# Side-chain requirements for a minibinder against a DUF4878 protein

The target was a DUF4878 domain-containing protein from an unclassified member of the Spirochaetota, and its sequence may represent a single domain. The binding site combined a helical surface, where nonpolar residues lay among charged ones, with neighbouring strands and loops.

Target sequence: MKKIPVMMIACLLGVWQGCSDKPRHSGGFGGVFERLSRAQGLTEKRAYFTSDTVSAIDHAVSQGAVSERDKLSVLPRFDEKTKWEQVLMKVDGERGMIRIRYTDHPVENMIGLAMDFRMKKEKGTWKIDLADEIRTALQLRRNRSAAEYIQRVKKRY

The starting design was a four-helix minibinder of 67 residues: MEEDIEKLLELIEKALENPEGAKEAADEVKELFKKTKISPLVLQILRSFFANEDNPVVKFFRKFFNR

The two are predicted to dock like this:
């Protein structure tokens, strides 16, 4: 439970390689999420996402999937009430990936949940790219007839 | 992807038929995320798209991701 030595040694080596020693891109991908967690509201949070992500959110609004007022609810939660750790990071040119695991969250089910985030450099700044996930969710919403169909079938049984 | 979503919905529906099943369903959903190509991000976004829906599946996802 408090077995720190082995994990701390691996973390120090990994953090040193991934976070502390690489100032080449504004402090690495973890820094993007740290700054995002301090941003207030959609206006400030938008700066940390790709333009394609913002466009995908706007498209979701135009399709009626979410209201203009509630656009922020589409974004994953990173704020003062969440804690998380970088599990791994990969960089390939102007694209990358970071796996994040929540270590504290107001919702117990989120604790321990690992999520992979695509990263893309835009105009010299690393941004979070959720466009594919948003478009996938939009397609699944269009296909929510399958969920409604399942409900109708179960109602008959 | 859609097949995995359907399996997820069946799992949740089965869990909601049994009062004890809600916790087991949440644990199985976490395991499903590990074993499939379903990103938790897709499901979390999908929950926001169904925020005004009043069915048990949406209610479960609402509690799973936000409450």
């Amino acid at each position: 439970m408090k077995k720190i030595p082995v994990m701390m040694i691996a973390c120090l080596l990994g953090v040193w390689q991934g976070c502390s020693d690489k100032p080449r891109h504004s402090g690495g991908f973890g820094g993007v999420f740290e700054r995002l967690s301090r941003a207030q509201g959609l206006t400030e949070k938008r700066a940390y996402f790709t333009s394609d992500t913002v466009s995908a959110i706007d498209h979701a609004v135009s399709q009626g999937a979410v209201s203009e007022r509630d656009k922020l609810s589409v974004l994953p939660r990173f704020d003062e009430k969440t804690k998380w750790e970088q599990v791994l990071m990969k960089v390939d040119g102007e694209r990358g990936m970071i796996r994040i695991r929540y270590t504290d969250h107001p919702v117990e089910n989120m604790i321990g949940l690992a999520m992979d985030f695509r990263m893309k450099k835009e105009k010299g700044t690393w941004k979070i790219d959720l466009a594919d996930e948003i478009r996938t969710a939009l397609q699944l919403r269009r296909n929510r007839s399958a969920a409604e169909y399942i409900q109708r079938v179960k109602k008959r049984y | 992807m859609e097949e995995d979503i359907e399996k997820l919905l069946e799992l949740i529906e089965k869990a909601l038929e049994n009062p004890e099943g809600a916790k087991e369903a949440a644990d199985e959903v976490k395991e499903l995320f590990k074993k499939t190509k379903i990103s938790p991000l897709v499901l979390q976004i999908l929950r926001s798209f169904f925020a005004n829906e009043d069915n048990p599946v949406v209610k479960f996802f609402r509690k799973f991701f936000n409450r």

All structures and outcomes reported here were computed, and none was verified by measurement. Each variant was made from the running best and compared with it.

## The second and third binder helices

The mutation A26→I enlarged a residue of the second helix that only grazed target N109. The variant was predicted to roughly match the running best, which was kept. Although a few contacts changed elsewhere, isoleucine also just brushed N109, suggesting that this position was too peripheral for the extra bulk to matter.

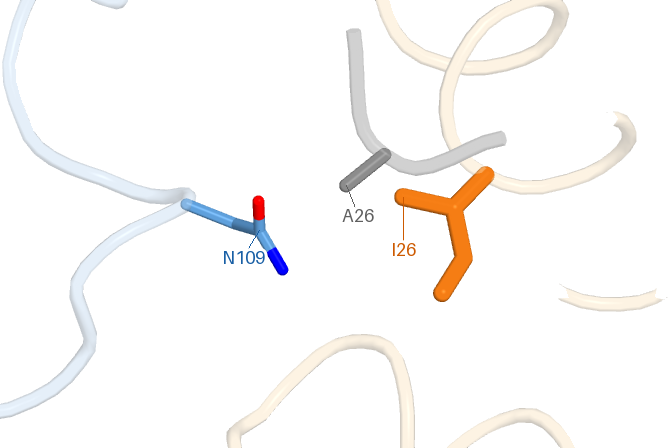
A26→I beside target N109, with the old side chain in gray, the new one in orange and the target in blue. Here and below, any dashes link polar atoms that lie close in one sampled model; the text goes by what most predictions agree on, which may be fewer bonds.

F49→E replaced a ring on the third helix that rested against target A60, A65, V66, A137, L138 and R141. With the running best as the baseline, it lowered predicted affinity. The model could not place the variant reliably. A carboxylate was probably a poor fit for this largely nonpolar pocket, even with an arginine nearby.

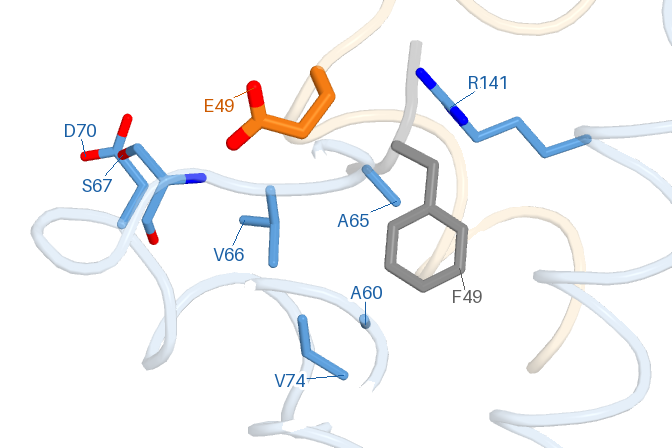
F49→E laid onto the earlier pose, with target residues including A60, A65, V66 and R141.

K37→P/L41→S/N55→E was examined next. Binder L41, on the third helix, had touched target P76, M115 and F117, whereas loop residues K37 and N55 had no stable partners. Predicted binding was enhanced, and the variant became the running best. In a shifted pose, S41 retained only F117, while E55 formed a salt bridge with target R144, albeit near the like charge of target E148. The ion pair or a proline-stiffened loop may have helped, but the contributions of the three mutations could not be separated.

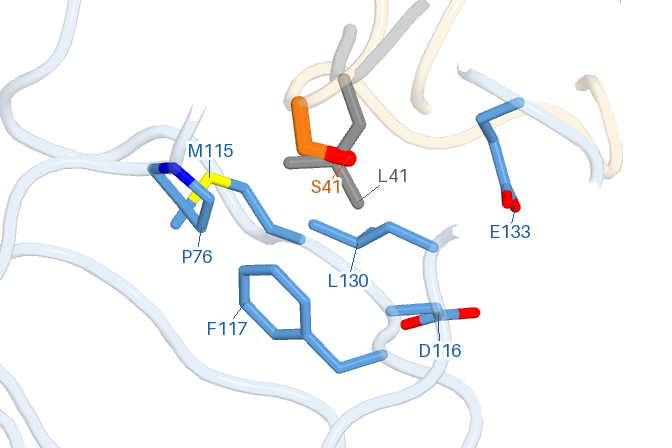
L41→S among target P76, M115, D116, F117, L130 and E133.

## The fourth helix and the nonpolar pocket

F65→H altered a residue of the fourth helix that then lay against target V107. The upshot was that modelled binding deteriorated sharply. No dependable pose emerged, but the smaller, more polar histidine ring plausibly made a poor substitute in a hydrophobic contact.

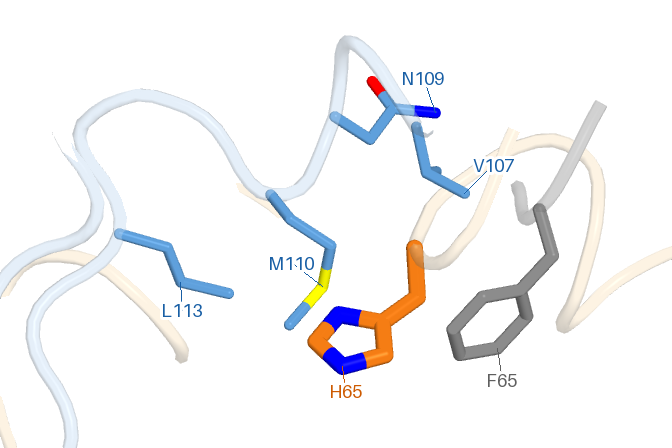
F65→H laid onto the earlier pose, beside target V107, N109, M110 and L113.

K30→R/R47→S/F49→A spanned the second and third helices. K30 had hydrogen-bonded to target N109 and touched L113, R47 had no regular partner, and F49 had filled the pocket that included target A60, V66, V74 and L138. In comparison to the running best, this binder showed a large loss of predicted affinity and could not be positioned with confidence. Loss of the ring was a likely cause, in keeping with F49→E, although the other mutations may have contributed.

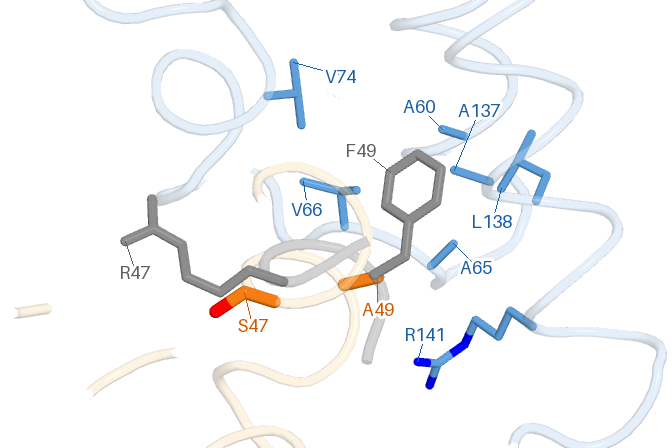
F49→A and R47→S, with target A60, A65, V66, V74, A137, L138 and R141.

## The third helix and its surroundings

I38→S changed the first residue of the third helix, which had made no lasting contact with the target. The variant was predicted to outperform the running best by a wide margin and replaced it. S38 only skimmed target D116 and E133, but the pose shifted. Binder E2 met target Q139, E6 hydrogen-bonded to target N143, and F33 regained target L113, while binder M1 lost its contacts. Removing a bulky nonpolar group near two acidic residues may have let the binder settle more favourably.

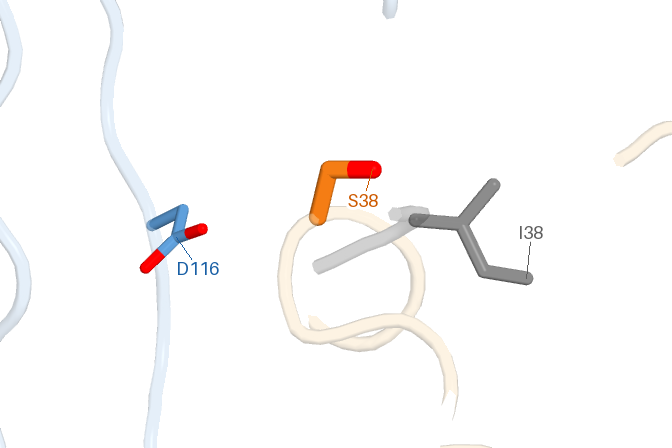
I38→S beside target D116.

V42→H replaced a valine on the third helix that sat against target E133, T136 and A137. Taking the running best as the baseline, it greatly lowered computed affinity. The model found no reliable arrangement, perhaps because a larger, polar ring could not fit so close to the target helix.

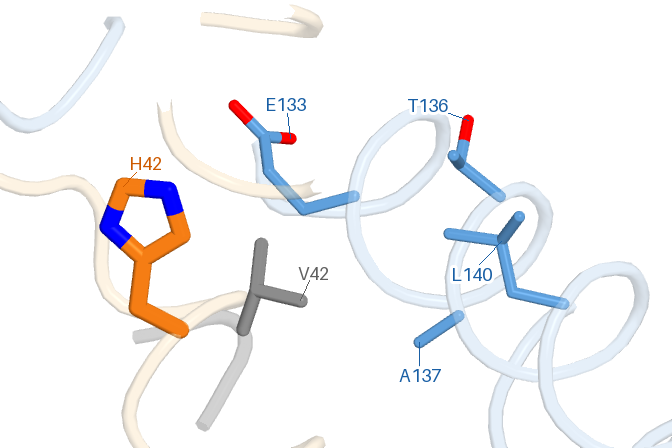
V42→H with target E133, T136, A137 and L140.

The next variant examined, V42→A/F50→M, shortened the same valine and replaced a loop phenylalanine that leaned on target R144. Predicted binding was severely diminished. The binder adopted a different pose, in which neither new residue kept a stable contact. Lost valine packing was one possible explanation, but this pair alone could not establish it.

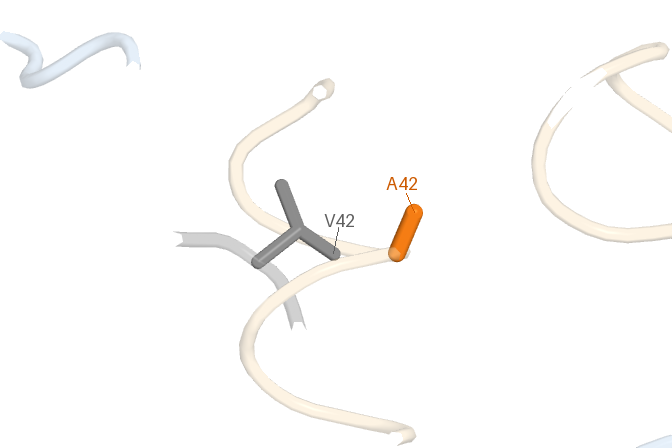
V42→A, with the old binder laid onto the new pose.

In E2→L/A26→I/V58→I, only E2, on the first helix, had previously held steady contacts, with target Q139 and L140. The upshot was that predicted binding held about steady, and the mutations were not retained. L2 lay against target T136 and L140, I26 grazed target N109, and I58 on the fourth helix found no partner. Added hydrophobicity at these margins apparently offered little.

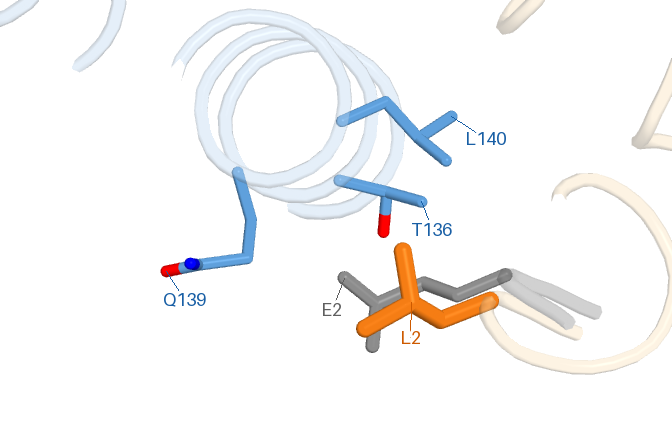
E2→L with target T136, Q139 and L140.

V42→A was then made alone, trimming the side chain that met target E133, T136 and A137. Compared with the running best, the binder showed a large loss of expected affinity, and its placement was uncertain. This mutation was therefore sufficient for a loss like that seen with V42→A/F50→M. Since histidine had also fared badly, the position seemed to need a nonpolar group of about valine's size.

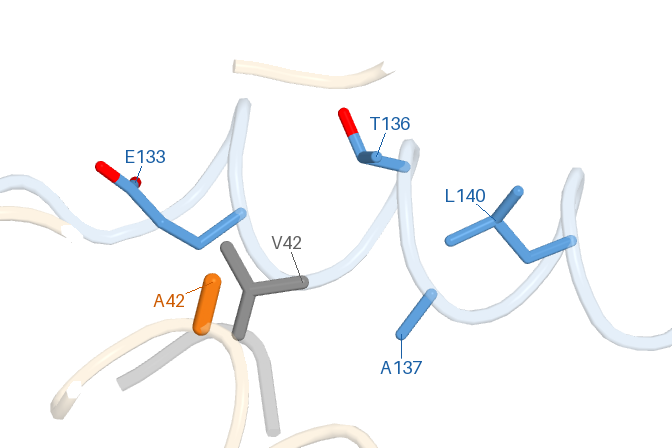
V42→A with target E133, T136, A137 and L140.

V42→A/E53→S/R67→G combined that truncation with two loop mutations. E53 had no steady partner, and R67 lay near the like charge of target R77. The variant was predicted to underperform the running best substantially. In a different pose, A42 had no stable contact, while S53 and G67 merely brushed target R144 and V107, respectively. Any relief of charge repulsion apparently could not make up for the missing valine.

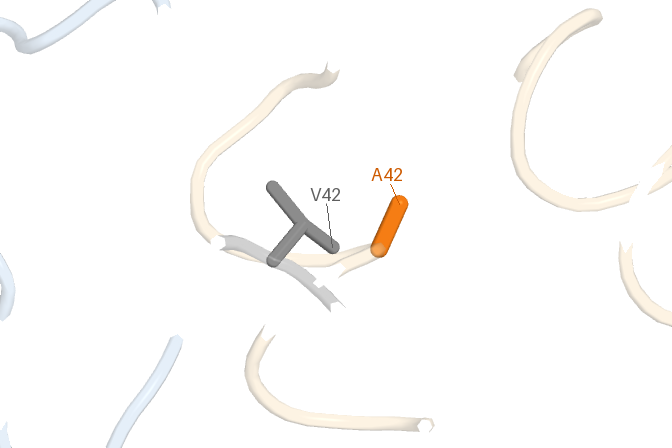
V42→A in the triple variant, with the old binder laid onto the new pose.

## The flanks of the interface

A26→I/F50→M changed an alanine with no consistent contact and the phenylalanine that rested on target R144. With the running best as the baseline, the pair raised predicted affinity and was carried forward. I26 lightly touched target N109, and M50 kept the contact with R144. Elsewhere, binder Q44 hydrogen-bonded to the backbone of target S73, binder S48 met the same serine, and I45 reached target V74. Flexible methionine may have let the third helix seat more closely. A26→I had appeared neutral earlier, but neither mutation was tested alone in this background, so the gain belonged to the pair.

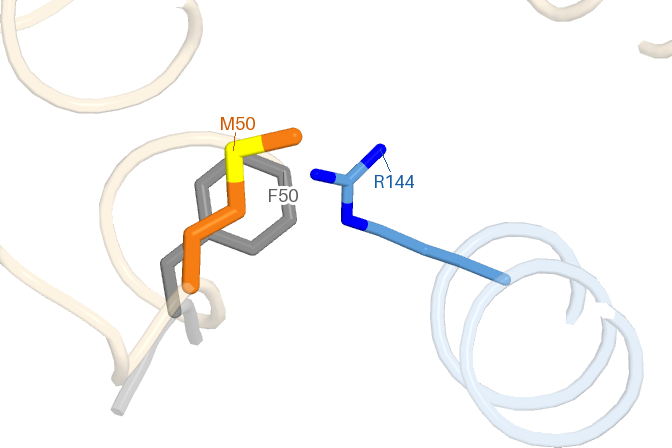
F50→M beside target R144.

F65→Q was examined with the phenylalanine now lying against target M110. Modelled binding was greatly diminished. Glutamine touched target V107 instead, and although some contacts formed elsewhere, those from binder E2, E6 and Q44 to target Q139, N143 and S73 were lost. Together with F65→H, this suggested that a hydrophobic residue here helped to hold the wider interface in place.

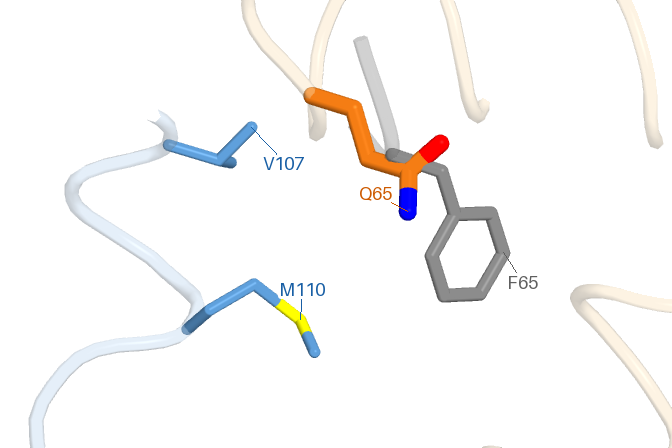
F65→Q with target V107 and M110.

## The binding faces of the first and third helices

I45→R replaced an isoleucine of the third helix that nestled among target V74, E133, I134 and A137. The result was that computed binding deteriorated steeply, leaving no trustworthy pose. Despite the nearby glutamate, a long, charged side chain probably could not be accommodated in this mostly nonpolar space.

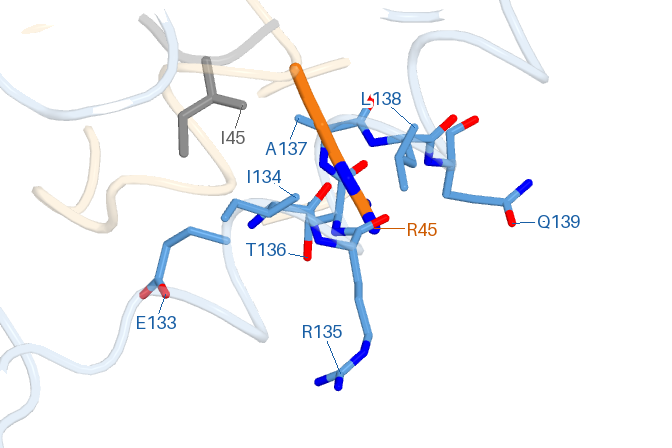
I45→R laid onto the earlier pose, with target residues including E133, I134 and A137.

In P40→V/S48→T/D54→E, the proline had contacted target L113 and M115, the serine had contacted target S73, and the loop aspartate had no fixed partner. Relative to the running best, the binder showed essentially no change in predicted affinity and was not adopted. V40 preserved both strand contacts, T48 grazed target A65 and S73, and E54 remained unengaged. The mutations were probably tolerated because each broadly kept the original size and polarity.

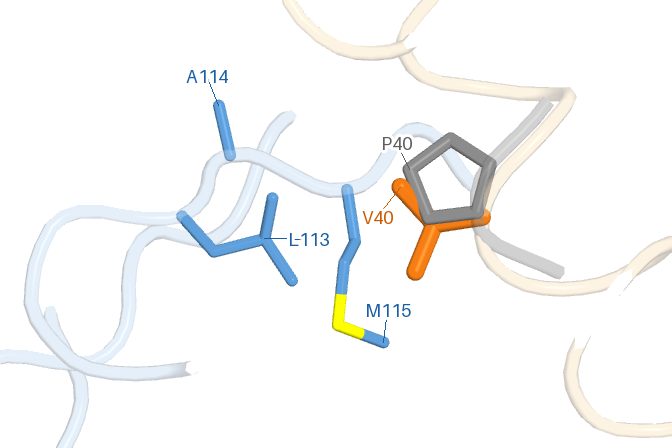
P40→V with target L113, A114 and M115.

I5→V/V42→A/E53→S shortened three side chains. I5 on the first helix had touched target L140, V42 had touched target E133, T136 and A137, and E53 had lacked a stable contact. The variant was predicted to fall far short of the running best, and no clear binding mode emerged. V42→A could account for the loss, so little could be inferred about the other two mutations.

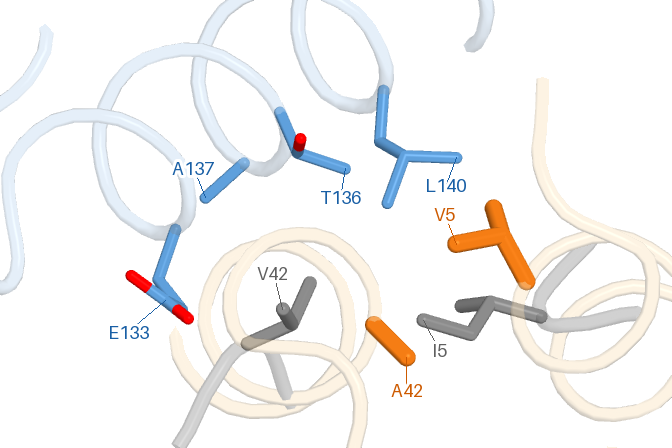
V42→A and I5→V laid onto the earlier pose, with target E133, T136, A137 and L140.

## The interface as a whole

The best design overall carried A26→I/K37→P/I38→S/L41→S/F50→M/N55→E. Its interface was modelled with confidence, and it was predicted to bind far better than the starting design.

Final sequence: MEEDIEKLLELIEKALENPEGAKEAIDEVKELFKKTPSSPSVLQILRSFMANEDEPVVKFFRKFFNR

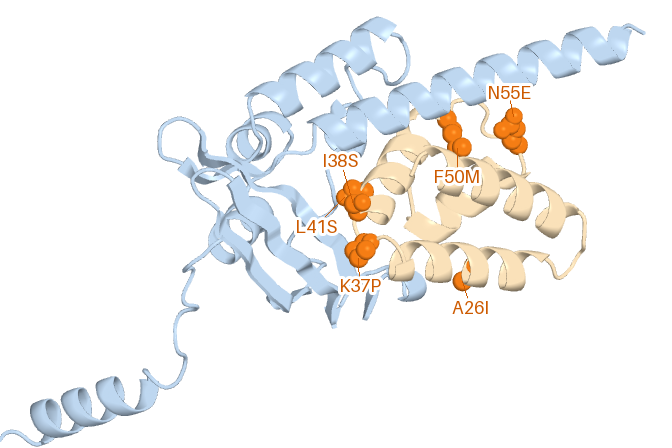
The final complex, with the target in pale blue, the binder in pale orange and the side chains that differ from the start as orange spheres.

The predictions favoured a binder whose third helix presented a closely fitted nonpolar face: a compact valine at position 42 against target T136 and A137, a branched aliphatic residue at 45 against target V74 and I134, and an aromatic ring at 49 in the pocket around target A60, V66 and L138. Phenylalanine at 65 appeared to provide a separate anchor near target V107 and M110.

The predicted gains arose around these anchors. Small, polar serine at binder position 38 was the only mutation to help on its own. Proline at 37, serine at 41 and a glutamate at 55 that paired with target R144 were favoured as a group, as were isoleucine at 26 and methionine at 50. Positions 2, 40, 48, 54 and 58 tolerated the combinations tried. The changes to avoid, according to the model, were charge at 45 or 49, polar residues at 65, and either a smaller or a bulky polar side chain at 42.